The antibody Fv covered a surface of a head decoration protein from Negativicutes that was made mostly of loops, with a few strand residues among them. Small and aliphatic side chains filled much of this surface, interspersed with serines, threonines and a few charged groups.

Target sequence: MAELITTTTGVHYDDLIGGTNVSVVTANVAVSGATLARGALLTVTDGTAAASAKGAAANAILAASVVAEDTVATVYVKGQFNRESVIVAEGDDINSHEAELRNVGIYLTSLKG

Starting design: VH: EVQLQQSGAELVKPGASVKLSCTASGFSIIYLATHWVKQRPEKGLEWIGRIFLGKGSIKYDPKFQDKATITADTSSNTAYLQLSSLTSEDTAVYYCAGGKQAYYSYWGQGTTLTVSS VL: DIQMTQSPASLSASVGETVTITCRASGNINNNLAWYQQKQGKSPQLLVYNADYLKDGVPSRFSGSGSGTQYSLKINSLQPEDFGSYYCQHRFKTPLTFGGGTKLEIK

The predicted pose of the binder on its target:
């Protein structure tokens, strides 16, 4: 029997960016011990990012995936982002963060518009 | 909800290789770092390594660098653990685990590997 | 590589007692620590993450604490369903090592 070669695929294009009516703004922040995908909802406190716990205040979205050894993360601090593509804690609801995100210039959109 | 479903138990002879699978449902493995964990009763839980396609990163504990190969296939949403040159020390339960927040909120049910002459 | 030293290796306690399990890291892990419970024949289950955050659905009698290199899991008012094995794990940098485990047995 011929053996199938198992292929590891690279990062696929995603639909995180929700529009261009609000310019995307990024910042570099400290990070420690994180393994997080692009699109993760973040709490940045005193220049250090962590994934937002369920129900915790949130103020950024991870722009590029990080691994535990990374000490710096690039995060979105303003822009339009599709709510379906934002990754939240287990049991959390991205819609419950909408007002607080709007207050910092992060606007949730939908893939349908 | 996210579920991790592992392949069935394996009985293999020393010197062979085996490939264990872990299929995710409810979330893409592109965004879910998948970790492999070995458990022998006398050793407790041992981290083998992880694959994170979102970063293009595969890491191993040095103890497993020459024993284990971790791969993934996004089309089947499946991660794999291949173990080579099997010995009795490889007899264990093998778990896959992951989480959206980098902690292991999701665990597979475990695959029992028995290496016996 | 950061090593996790977990103690005690085994522990006997009665229902209603309070117990504490500890983990010491060989270097600062900056609260990147998780606690897991494993019942006989089952997969491990996350209890605590980031040192002191309780996973949703975990009873409030469980609590995590600590910082730097010293961390603890406390179980108040033990219930029959709490016996099993407990493991800490750091997630500060690879390899993401586990503690040696604590087997909690009911007296």
């Amino acid at each position: 029997m011929a053996e199938l070669i198992t292929t590891t695929t690279g990062v696929h294009y995603d639909d995180l960016i929700g529009g261009t009516n609000v310019s995307v703004v990024t910042a570099n922040v400290a990070v420690s011990g994180a393994t997080l995908a692009r699109g993760a909802l973040l709490t940045v406190t005193d220049g250090t990012a962590a994934a937002s716990a369920k129900g915790a205040a949130a103020n950024a979205i991870l722009a590029a995936s990080v691994v535990a050894e990374d000490t710096v993360a690039t995060v979105y601090v303003k822009g339009q982002f599709n709510r379906e593509s934002v990754i939240v804690a287990e049991g959390d609801d991205i819609n419950s963060h909408e007002a607080e995100l709007r207050n910092v210039g992060i606007y949730l959109t939908s893939l349908k518009g | 909800e996210v579920q991790l479903q592992q392949s069935g138990a394996e009985l293999v002879k020393p010197g062979a290789s085996v490939k264990l699978s872990c299929t995710a449902s409810g979330f893409s493995i592109i965004y879910l770092a998948t970790h492999w964990v070995k458990q022998r009763p006398e050793k407790g839980l041992e981290w083998i390594g992880r694959i994170f396609l979102g970063k293009g990163s595969i890491k191993y504990d040095p103890k497993f660098q020459d024993k284990a190969t971790i791969t993934a296939d996004t089309s089947s949403n499946t991660a794999y653990l291949q173990l080579s040159s099997l010995t009795s020390e490889d007899t264990a339960v093998y778990y896959c685990a992951g989480g959206k927040q980098a902690y292991y909120s999701y665990w597979g049910q475990g695959t029992t590997l028995t290496v016996s002459s | 590589d950061i090593q996790m030293t977990q103690s005690p290796a085994s522990l006997s306690a009665s229902v209603g007692e309070t117990v504490t399990i500890t983990c010491r890291a060989s270097g600062n892990i900056n609260n990147n620590l998780a606690w897991y419970q494993q019942k006989q024949g089952k997969s491990p289950q996350l209890l605590v993450y980031n040192a002191d955050y309780l996973k949703d659905g975990v009873p409030s009698r469980f609590s995590g604490s600590g910082s730097g290199t010293q961390y603890s899991l406390k179980i108040n008012s033990l219930q029959p369903e709490d016996f099993g094995s407990y493991y800490c794990q750091h997630r500060f940098k690879t390899p993401l090592t586990f503690g040696g485990g604590t087997k909690l047995e009911i007296k």

Residues are numbered sequentially along each chain, not by an antibody numbering scheme. All structures and binding effects described here were computed, and none has been tested by experiment. Each variant was built on and compared with the reference, the best design up to that point.

## Variant 1: CDR-L3

The replacement K93R altered a light-chain lysine that only grazed target Ala68 and Glu69. Predicted binding was essentially unchanged. Arg93 lay against Glu69, and heavy-chain Gln101 gained contacts with target Leu36 and the Leu41 backbone. Either basic side chain apparently suited this acidic neighborhood, and lysine was retained.

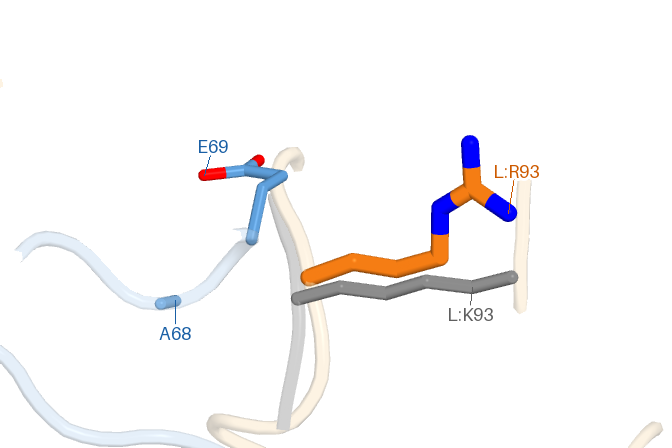
Light-chain K93R near target Ala68 and Glu69, with the old side chain gray, the new one orange and target residues blue. Each close-up shows one of several predicted models, with close polar atoms joined by dashes; the description keeps to bonds found in a majority of the models.

## Variant 2: CDR-H2

Heavy-chain Phe52, which rested on target Thr35, Leu36, Ala37, Ser65 and Val67, underwent the replacement F52W. The variant was predicted to bind much more weakly and was discarded. No reliable bound arrangement emerged. The patch may have fitted a phenyl ring too closely to accept the larger indole.

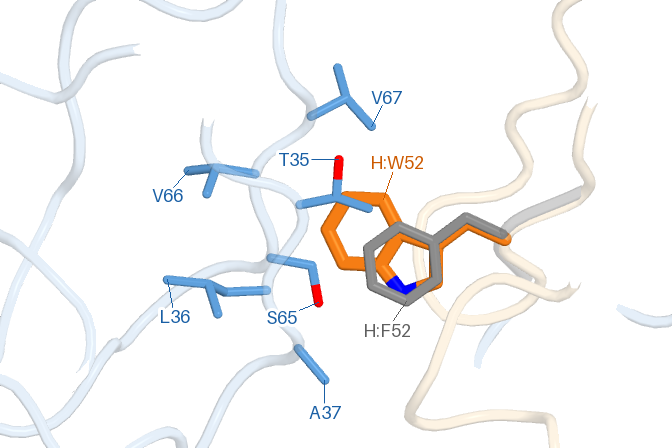
Heavy-chain F52W, superimposed on the reference pose, with target Thr35 to Ala37 and Ser65 to Val67.

## Variant 3: CDR-L3

Light-chain T94N replaced a threonine that packed against target Glu69 and hydrogen-bonded to it, partly through a backbone group. Predicted binding was sharply reduced, so threonine stayed. Asn94 still made a hydrogen bond to Glu69, but the packing and the backbone bond disappeared. The compact, branched shape of threonine probably mattered as well as its polarity.

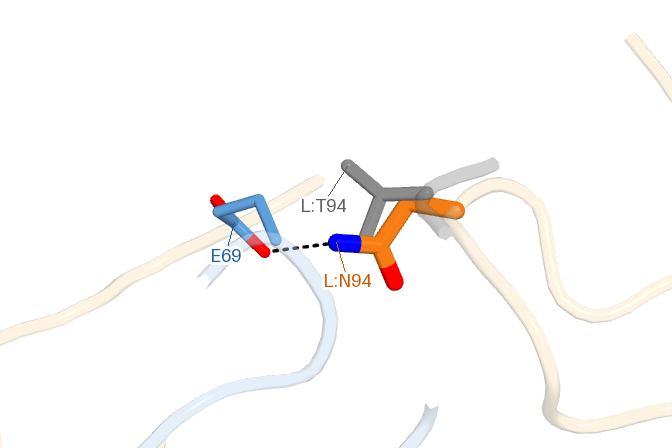
Light-chain T94N beside target Glu69.

## Variant 4: The heavy-chain CDRs

Heavy-chain Y31F, F52Y and Y106I were introduced together. Tyr31 had lain against target Ala37 and Ile87, Phe52 against the patch around Leu36, and Tyr106 against Glu90. The combination was predicted to bind far more weakly and was dropped. Its placement on the target was uncertain. A hydroxyl added to the Phe52 ring might have crowded that patch, but no replacement could be blamed individually.

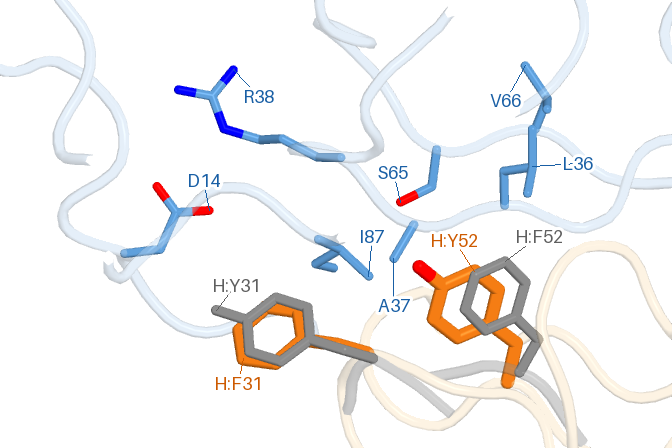
Heavy-chain F52Y and Y31F, superimposed on the reference pose, near target Leu36, Ala37, Ser65 and Ile87.

## Variant 5: CDR-H2 and CDR-H3

Heavy-chain L53V shortened a leucine that brushed target Val11. Alongside it, Q101F replaced a glutamine that contacted target Ala51 and Ala89 and hydrogen-bonded to the Ser52 backbone. Predicted binding was greatly reduced, and neither was kept. The complex could not be modeled with confidence. Phenylalanine cannot reproduce an amide's hydrogen bonds, making Q101F the likelier, though unproven, cause.

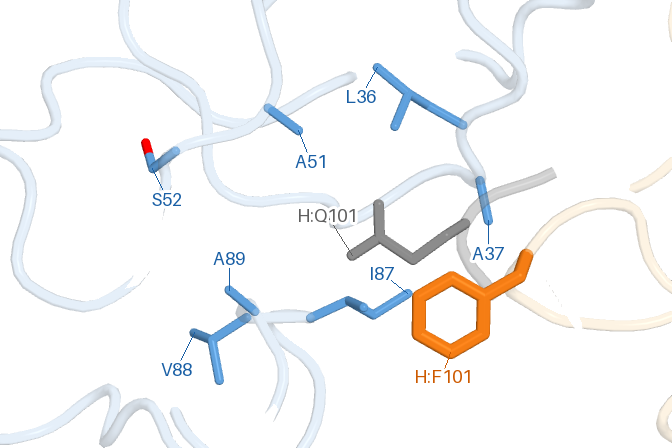
Heavy-chain Q101F among target Ala51, Ser52 and Ile87 to Ala89.

## Variant 6: CDR-H1 and CDR-H2

Heavy-chain Y31K was paired with K55A. Tyr31 had touched target Ala37 and Ile87, while Lys55 had packed against Ser65 and Val67, hydrogen-bonded to the Ser65 backbone and formed a salt bridge with Asp70. This variant was predicted to bind more tightly and became the reference. Lys31 preserved the tyrosine's contacts, presumably through its hydrocarbon stem, whereas Ala55 only skimmed Ser65 and Val67. The contacts did not explain the gain, but the salt bridge was dispensable in this combination.

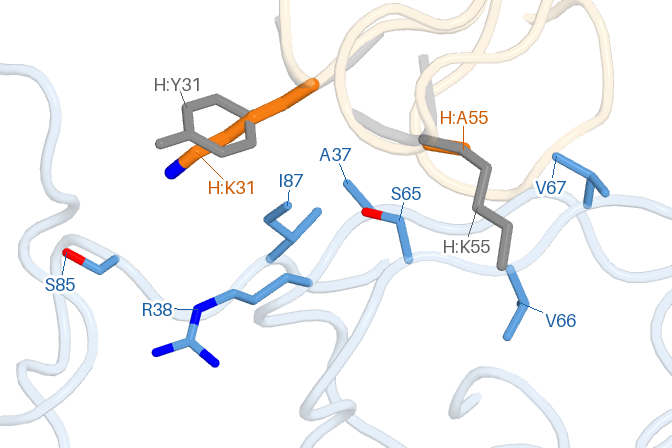
Heavy-chain Y31K and K55A near target Ala37, Ser65, Val67 and Ile87.

## Variant 7: CDR-H2

Heavy-chain Gly54 made a backbone hydrogen bond to target Ser65, and G54P put proline in its place. Predicted binding was reduced, leaving the reference as it was. Pro54 touched target Ala37, but the hydrogen bond was lost. Heavy-chain Phe27 also parted from Ile87 and Lys31 from Ala37, while Phe52 exchanged Ser65 for Val67. Proline's rigid ring and missing amide hydrogen may have disturbed the loop's fit.

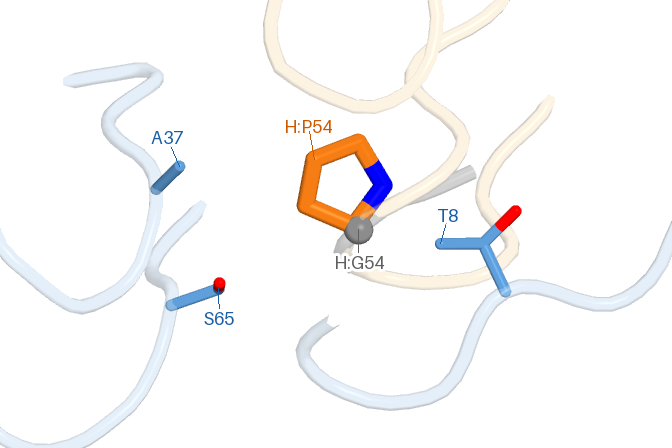
Heavy-chain G54P with target Thr8, Ala37 and Ser65.

## Variant 8: CDR-H2

Heavy-chain G54M placed a long, flexible side chain on the same Ser65-bonded glycine. Predicted binding remained about the same, and the replacement was not adopted. Met54 spread over target Ala37, Arg38 and Ser65, and small contacts were gained elsewhere. These gains may have been offset by the loss of the backbone hydrogen bond and of heavy-chain Lys31's packing against Ala37 and Ile87.

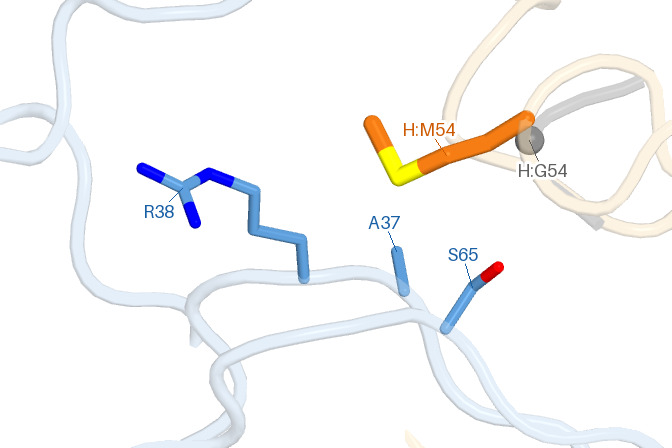
Heavy-chain G54M with target Ala37, Arg38 and Ser65.

## Variant 9: CDR-H2 and CDR-L2

Heavy-chain F52K accompanied light-chain Y53W. The phenylalanine had covered target Thr35 to Ala37 and Ser65, and the tyrosine had rested on Ala53. The pair was predicted to bind much more weakly and was set aside. No dependable pose was found. Exchanging a ring for a charge on a largely nonpolar patch was a plausible cause, although the tryptophan may have contributed.

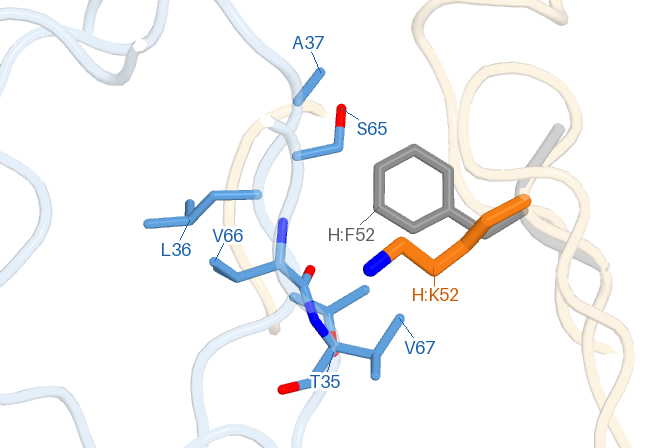
Heavy-chain F52K, superimposed on the reference pose, with target Thr35 to Ala37 and Ser65 to Val67.

## Variant 10: CDR-H2 and CDR-H3

This variant combined heavy-chain S57M, K100Y and Y106H. Ser57 had grazed target Val67, Lys100 had packed against Ile87, and Tyr106 against Glu90. Predicted binding fell steeply, and all three were rejected. Yet Met57 reached Val67, His106 hydrogen-bonded to Glu90, and Tyr100 packed against Ala51 and Ile87 to Ala89 while bonding to the Leu41 and Ile87 backbones. Heavy-chain Phe27, Lys31 and Gln101 each lost packing, suggesting that the new contacts came at the expense of established ones.

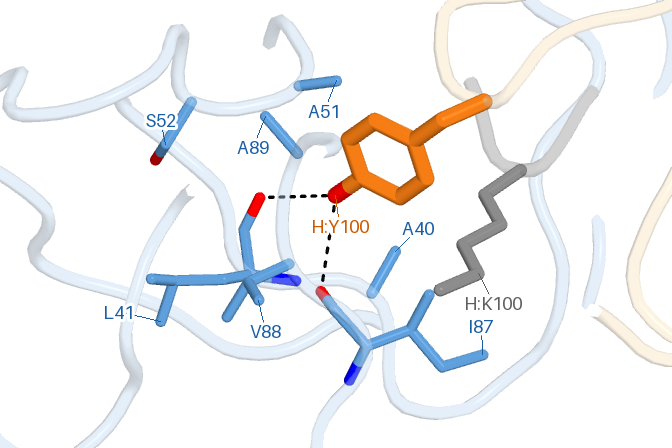
Heavy-chain K100Y among target Leu41, Ala51 and Ile87 to Ala89.

## Variant 11: CDR-H2 and CDR-L1

Heavy-chain F52Y, on the patch around target Leu36, was joined by light-chain N32T, at an asparagine in light contact with target Ser32 and Gly33. Predicted binding was greatly reduced, so the reference stood. The bound arrangement was again unresolved. Both variants containing Tyr52 had fared this way, which cast suspicion on its hydroxyl without isolating it.

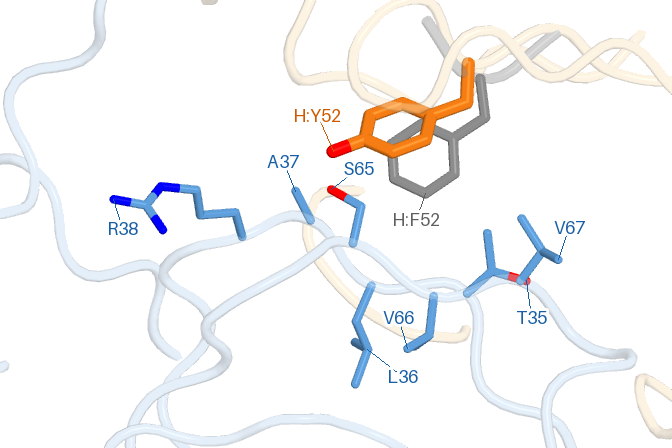
Heavy-chain F52Y, superimposed on the reference pose, near target Thr35 to Arg38 and Ser65 to Val67.

## Variant 12: CDR-H3

Heavy-chain Y106W enlarged the aromatic residue lying against target Glu90. The variant was predicted to bind more weakly and was not kept. Trp106 made only slight contact with Glu90, while heavy-chain Ala102 left target Thr35 and light-chain Lys93 left Glu69. The broader ring probably sat less well against the glutamate and shifted nearby loops.

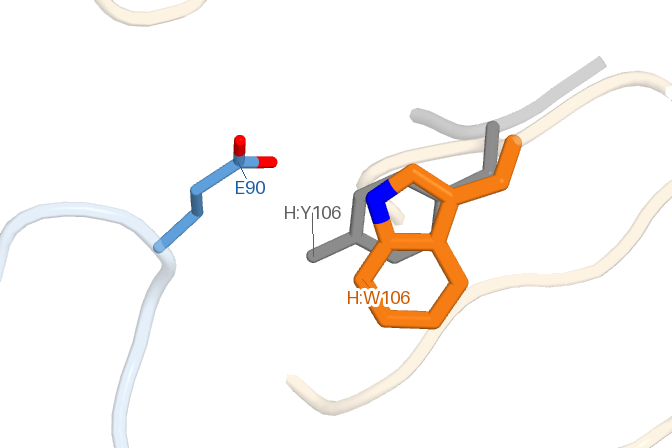
Heavy-chain Y106W beside target Glu90.

## Variant 13: CDR-H2

Heavy-chain G54A added a methyl group to the glycine bonded to target Ser65. Predicted binding was improved, and this variant became the reference. Unlike proline and methionine, alanine preserved the backbone hydrogen bond. Heavy-chain Gln101 gained contact with target Val88, although Phe52 lost Ser65. The small side chain may have steadied the loop without displacing it.

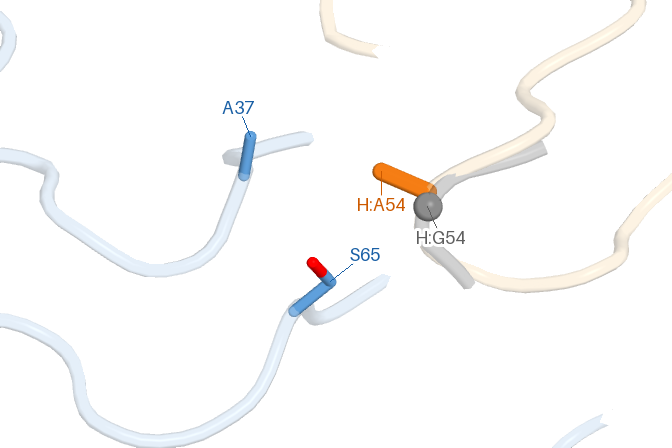
Heavy-chain G54A with target Ala37 and Ser65.

## Variant 14: CDR-L3

Light-chain R91Y replaced an arginine that lightly touched target Gly33, Thr35 and Ala68. Predicted binding was effectively unchanged, and arginine remained. Tyr91 merely brushed Gly33 and Ala68. Elsewhere, gains by heavy-chain Phe52 and light-chain Asn32 accompanied losses by heavy-chain Gln101 and light-chain Lys93, and these may have canceled out.

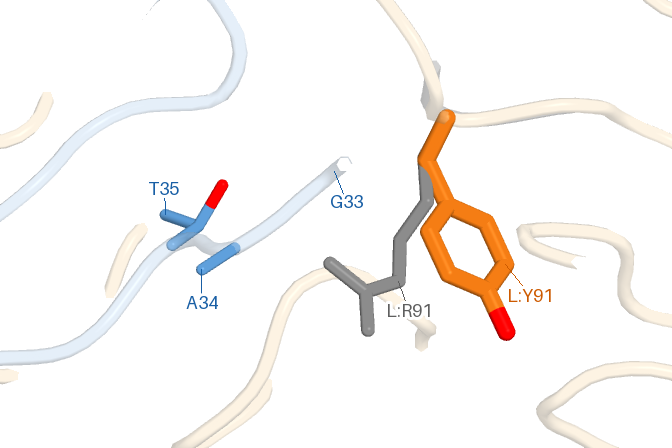
Light-chain R91Y near target Gly33, Ala34 and Thr35.

## Variant 15: CDR-L1

Light-chain N31G removed a side chain that had no persistent contact with the target. The variant was predicted to bind about as tightly as the reference and was not carried forward. Gly31 also stayed clear of the target, so the position probably contributed little.

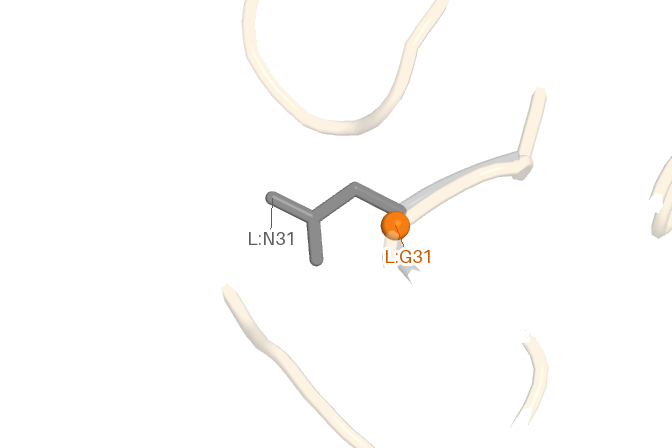
Light-chain N31G, with no target residue near enough to be drawn.

## Variant 16: CDR-H1 and CDR-H2

Heavy-chain K31Y restored the original tyrosine where lysine touched target Ala37, and A54L enlarged the alanine bonded to Ser65. Predicted binding was severely reduced, and both were discarded. The model gave no trustworthy pose. Since Tyr31 had been accommodated in the starting design, the branched leucine, or crowding of both side chains near Ala37, was the likelier difficulty.

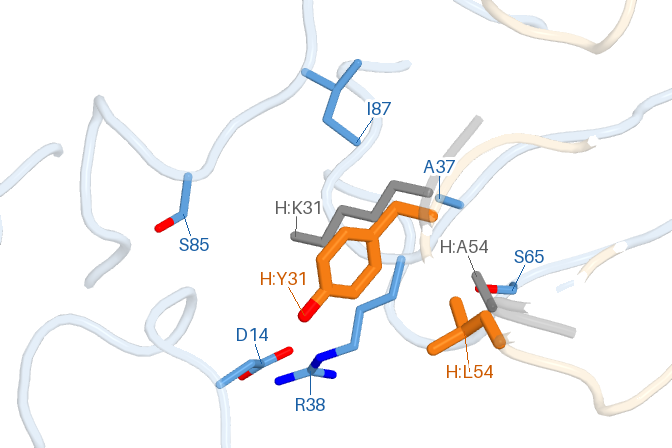
Heavy-chain K31Y and A54L, superimposed on the reference pose, near target Ala37, Arg38, Ser65 and Ile87.

## Variant 17: CDR-H3 and CDR-L3

Heavy-chain A102S and Y103P were combined with light-chain R91Y. Neither heavy-chain residue had steady target contact in the reference, and Arg91 skimmed Gly33, Thr35 and Ala68. The variant was predicted to bind more tightly and became the reference with all three replacements. Ser102 and Pro103 remained off the target, and Tyr91 only grazed Gly33 and Ala68, so direct contacts offered no explanation. Because R91Y alone had been neutral, the gain perhaps arose from a change in CDR-H3 shape or rigidity, or from the replacements acting together.

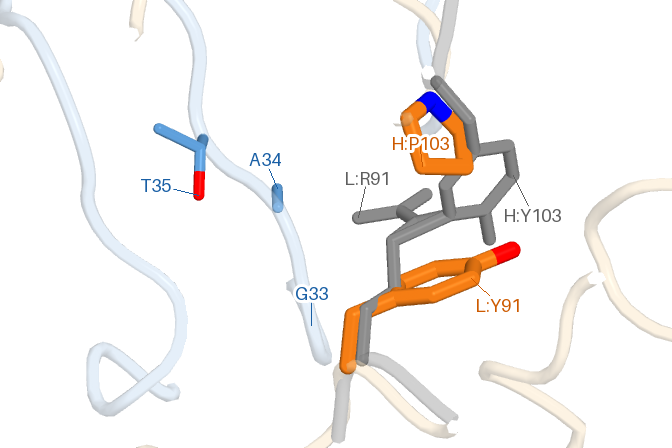
Light-chain R91Y and heavy-chain Y103P, with target Gly33, Ala34 and Thr35.

## Variant 18: CDR-H2

Heavy-chain A55N and S57Y enlarged two small residues. Ala55 had brushed target Ser65 and Val67, and Ser57 had brushed Leu4 and Val67. Predicted binding was reduced, and the pair was not retained. Asn55 packed against Ser65 and Val67, and both Tyr57 and Phe52 reached Val67, but Ala54 lost its backbone bond to Ser65. The added bulk may have pushed the loop out of position.

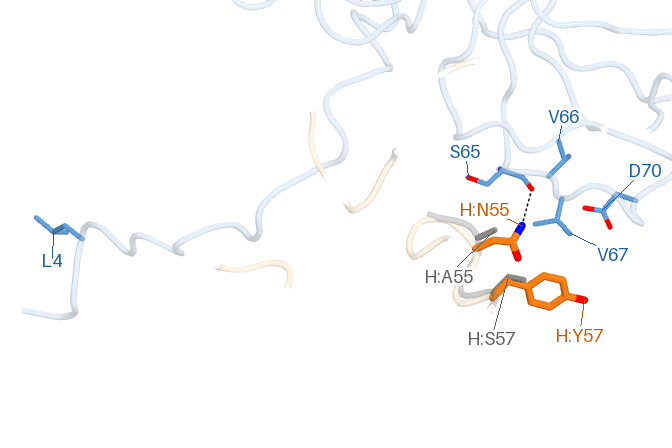
Heavy-chain A55N and S57Y near target Leu4, Ser65, Val67 and Asp70.

## What the predictions favored

Variant 17 was the best design and was predicted to bind far more tightly than the start, with a confidently modeled interface. It carried heavy-chain Y31K, G54A, K55A, A102S and Y103P, and light-chain R91Y.

Final design: VH: EVQLQQSGAELVKPGASVKLSCTASGFSIIKLATHWVKQRPEKGLEWIGRIFLAAGSIKYDPKFQDKATITADTSSNTAYLQLSSLTSEDTAVYYCAGGKQSPYSYWGQGTTLTVSS VL: DIQMTQSPASLSASVGETVTITCRASGNINNNLAWYQQKQGKSPQLLVYNADYLKDGVPSRFSGSGSGTQYSLKINSLQPEDFGSYYCQHYFKTPLTFGGGTKLEIK

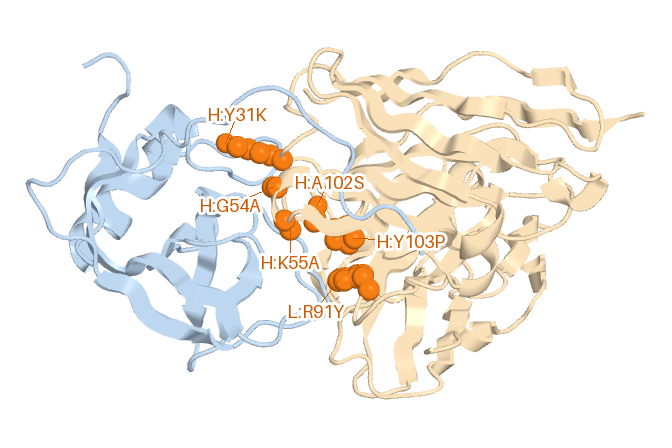
The final complex, with the target pale blue, the binder pale orange and side chains that differ from the start as orange spheres.

On the heavy chain, the predictions favored phenylalanine at position 52, lying on target Thr35, Leu36 and Ala37, and a small alanine at 54 that preserved the backbone bond to Ser65. Heavy-chain Gln101 supplied an amide suited to the exposed target backbone, bonding to Leu41, Ile87 and Ala89 in the final model. Tyr106 and Lys100 of the same chain met target Glu90 with a hydrogen bond and a salt bridge, respectively, while Phe27 and Lys100 covered Ile87 and Lys31 touched Ala37.

On the light chain, the predictions favored threonine at 94 for both packing and hydrogen bonding with target Glu69. Light-chain Asn30 and Asn32 bonded to target Ser32, and Asp56 paired with Lys54, although these contacts were not tested individually. Light-chain positions 31, 91 and 93 tolerated the replacements tried.

Among single replacements, the predictions disfavored tryptophan at heavy-chain 52 or 106, proline at heavy-chain 54 and asparagine at light-chain 94. Combinations that altered heavy-chain Phe52 or Gln101, or enlarged Ser57, also fared poorly. Overall, the models favored keeping the close-fitting side chains and backbone hydrogen bonds, and avoiding bulk that bought new contacts by disturbing them.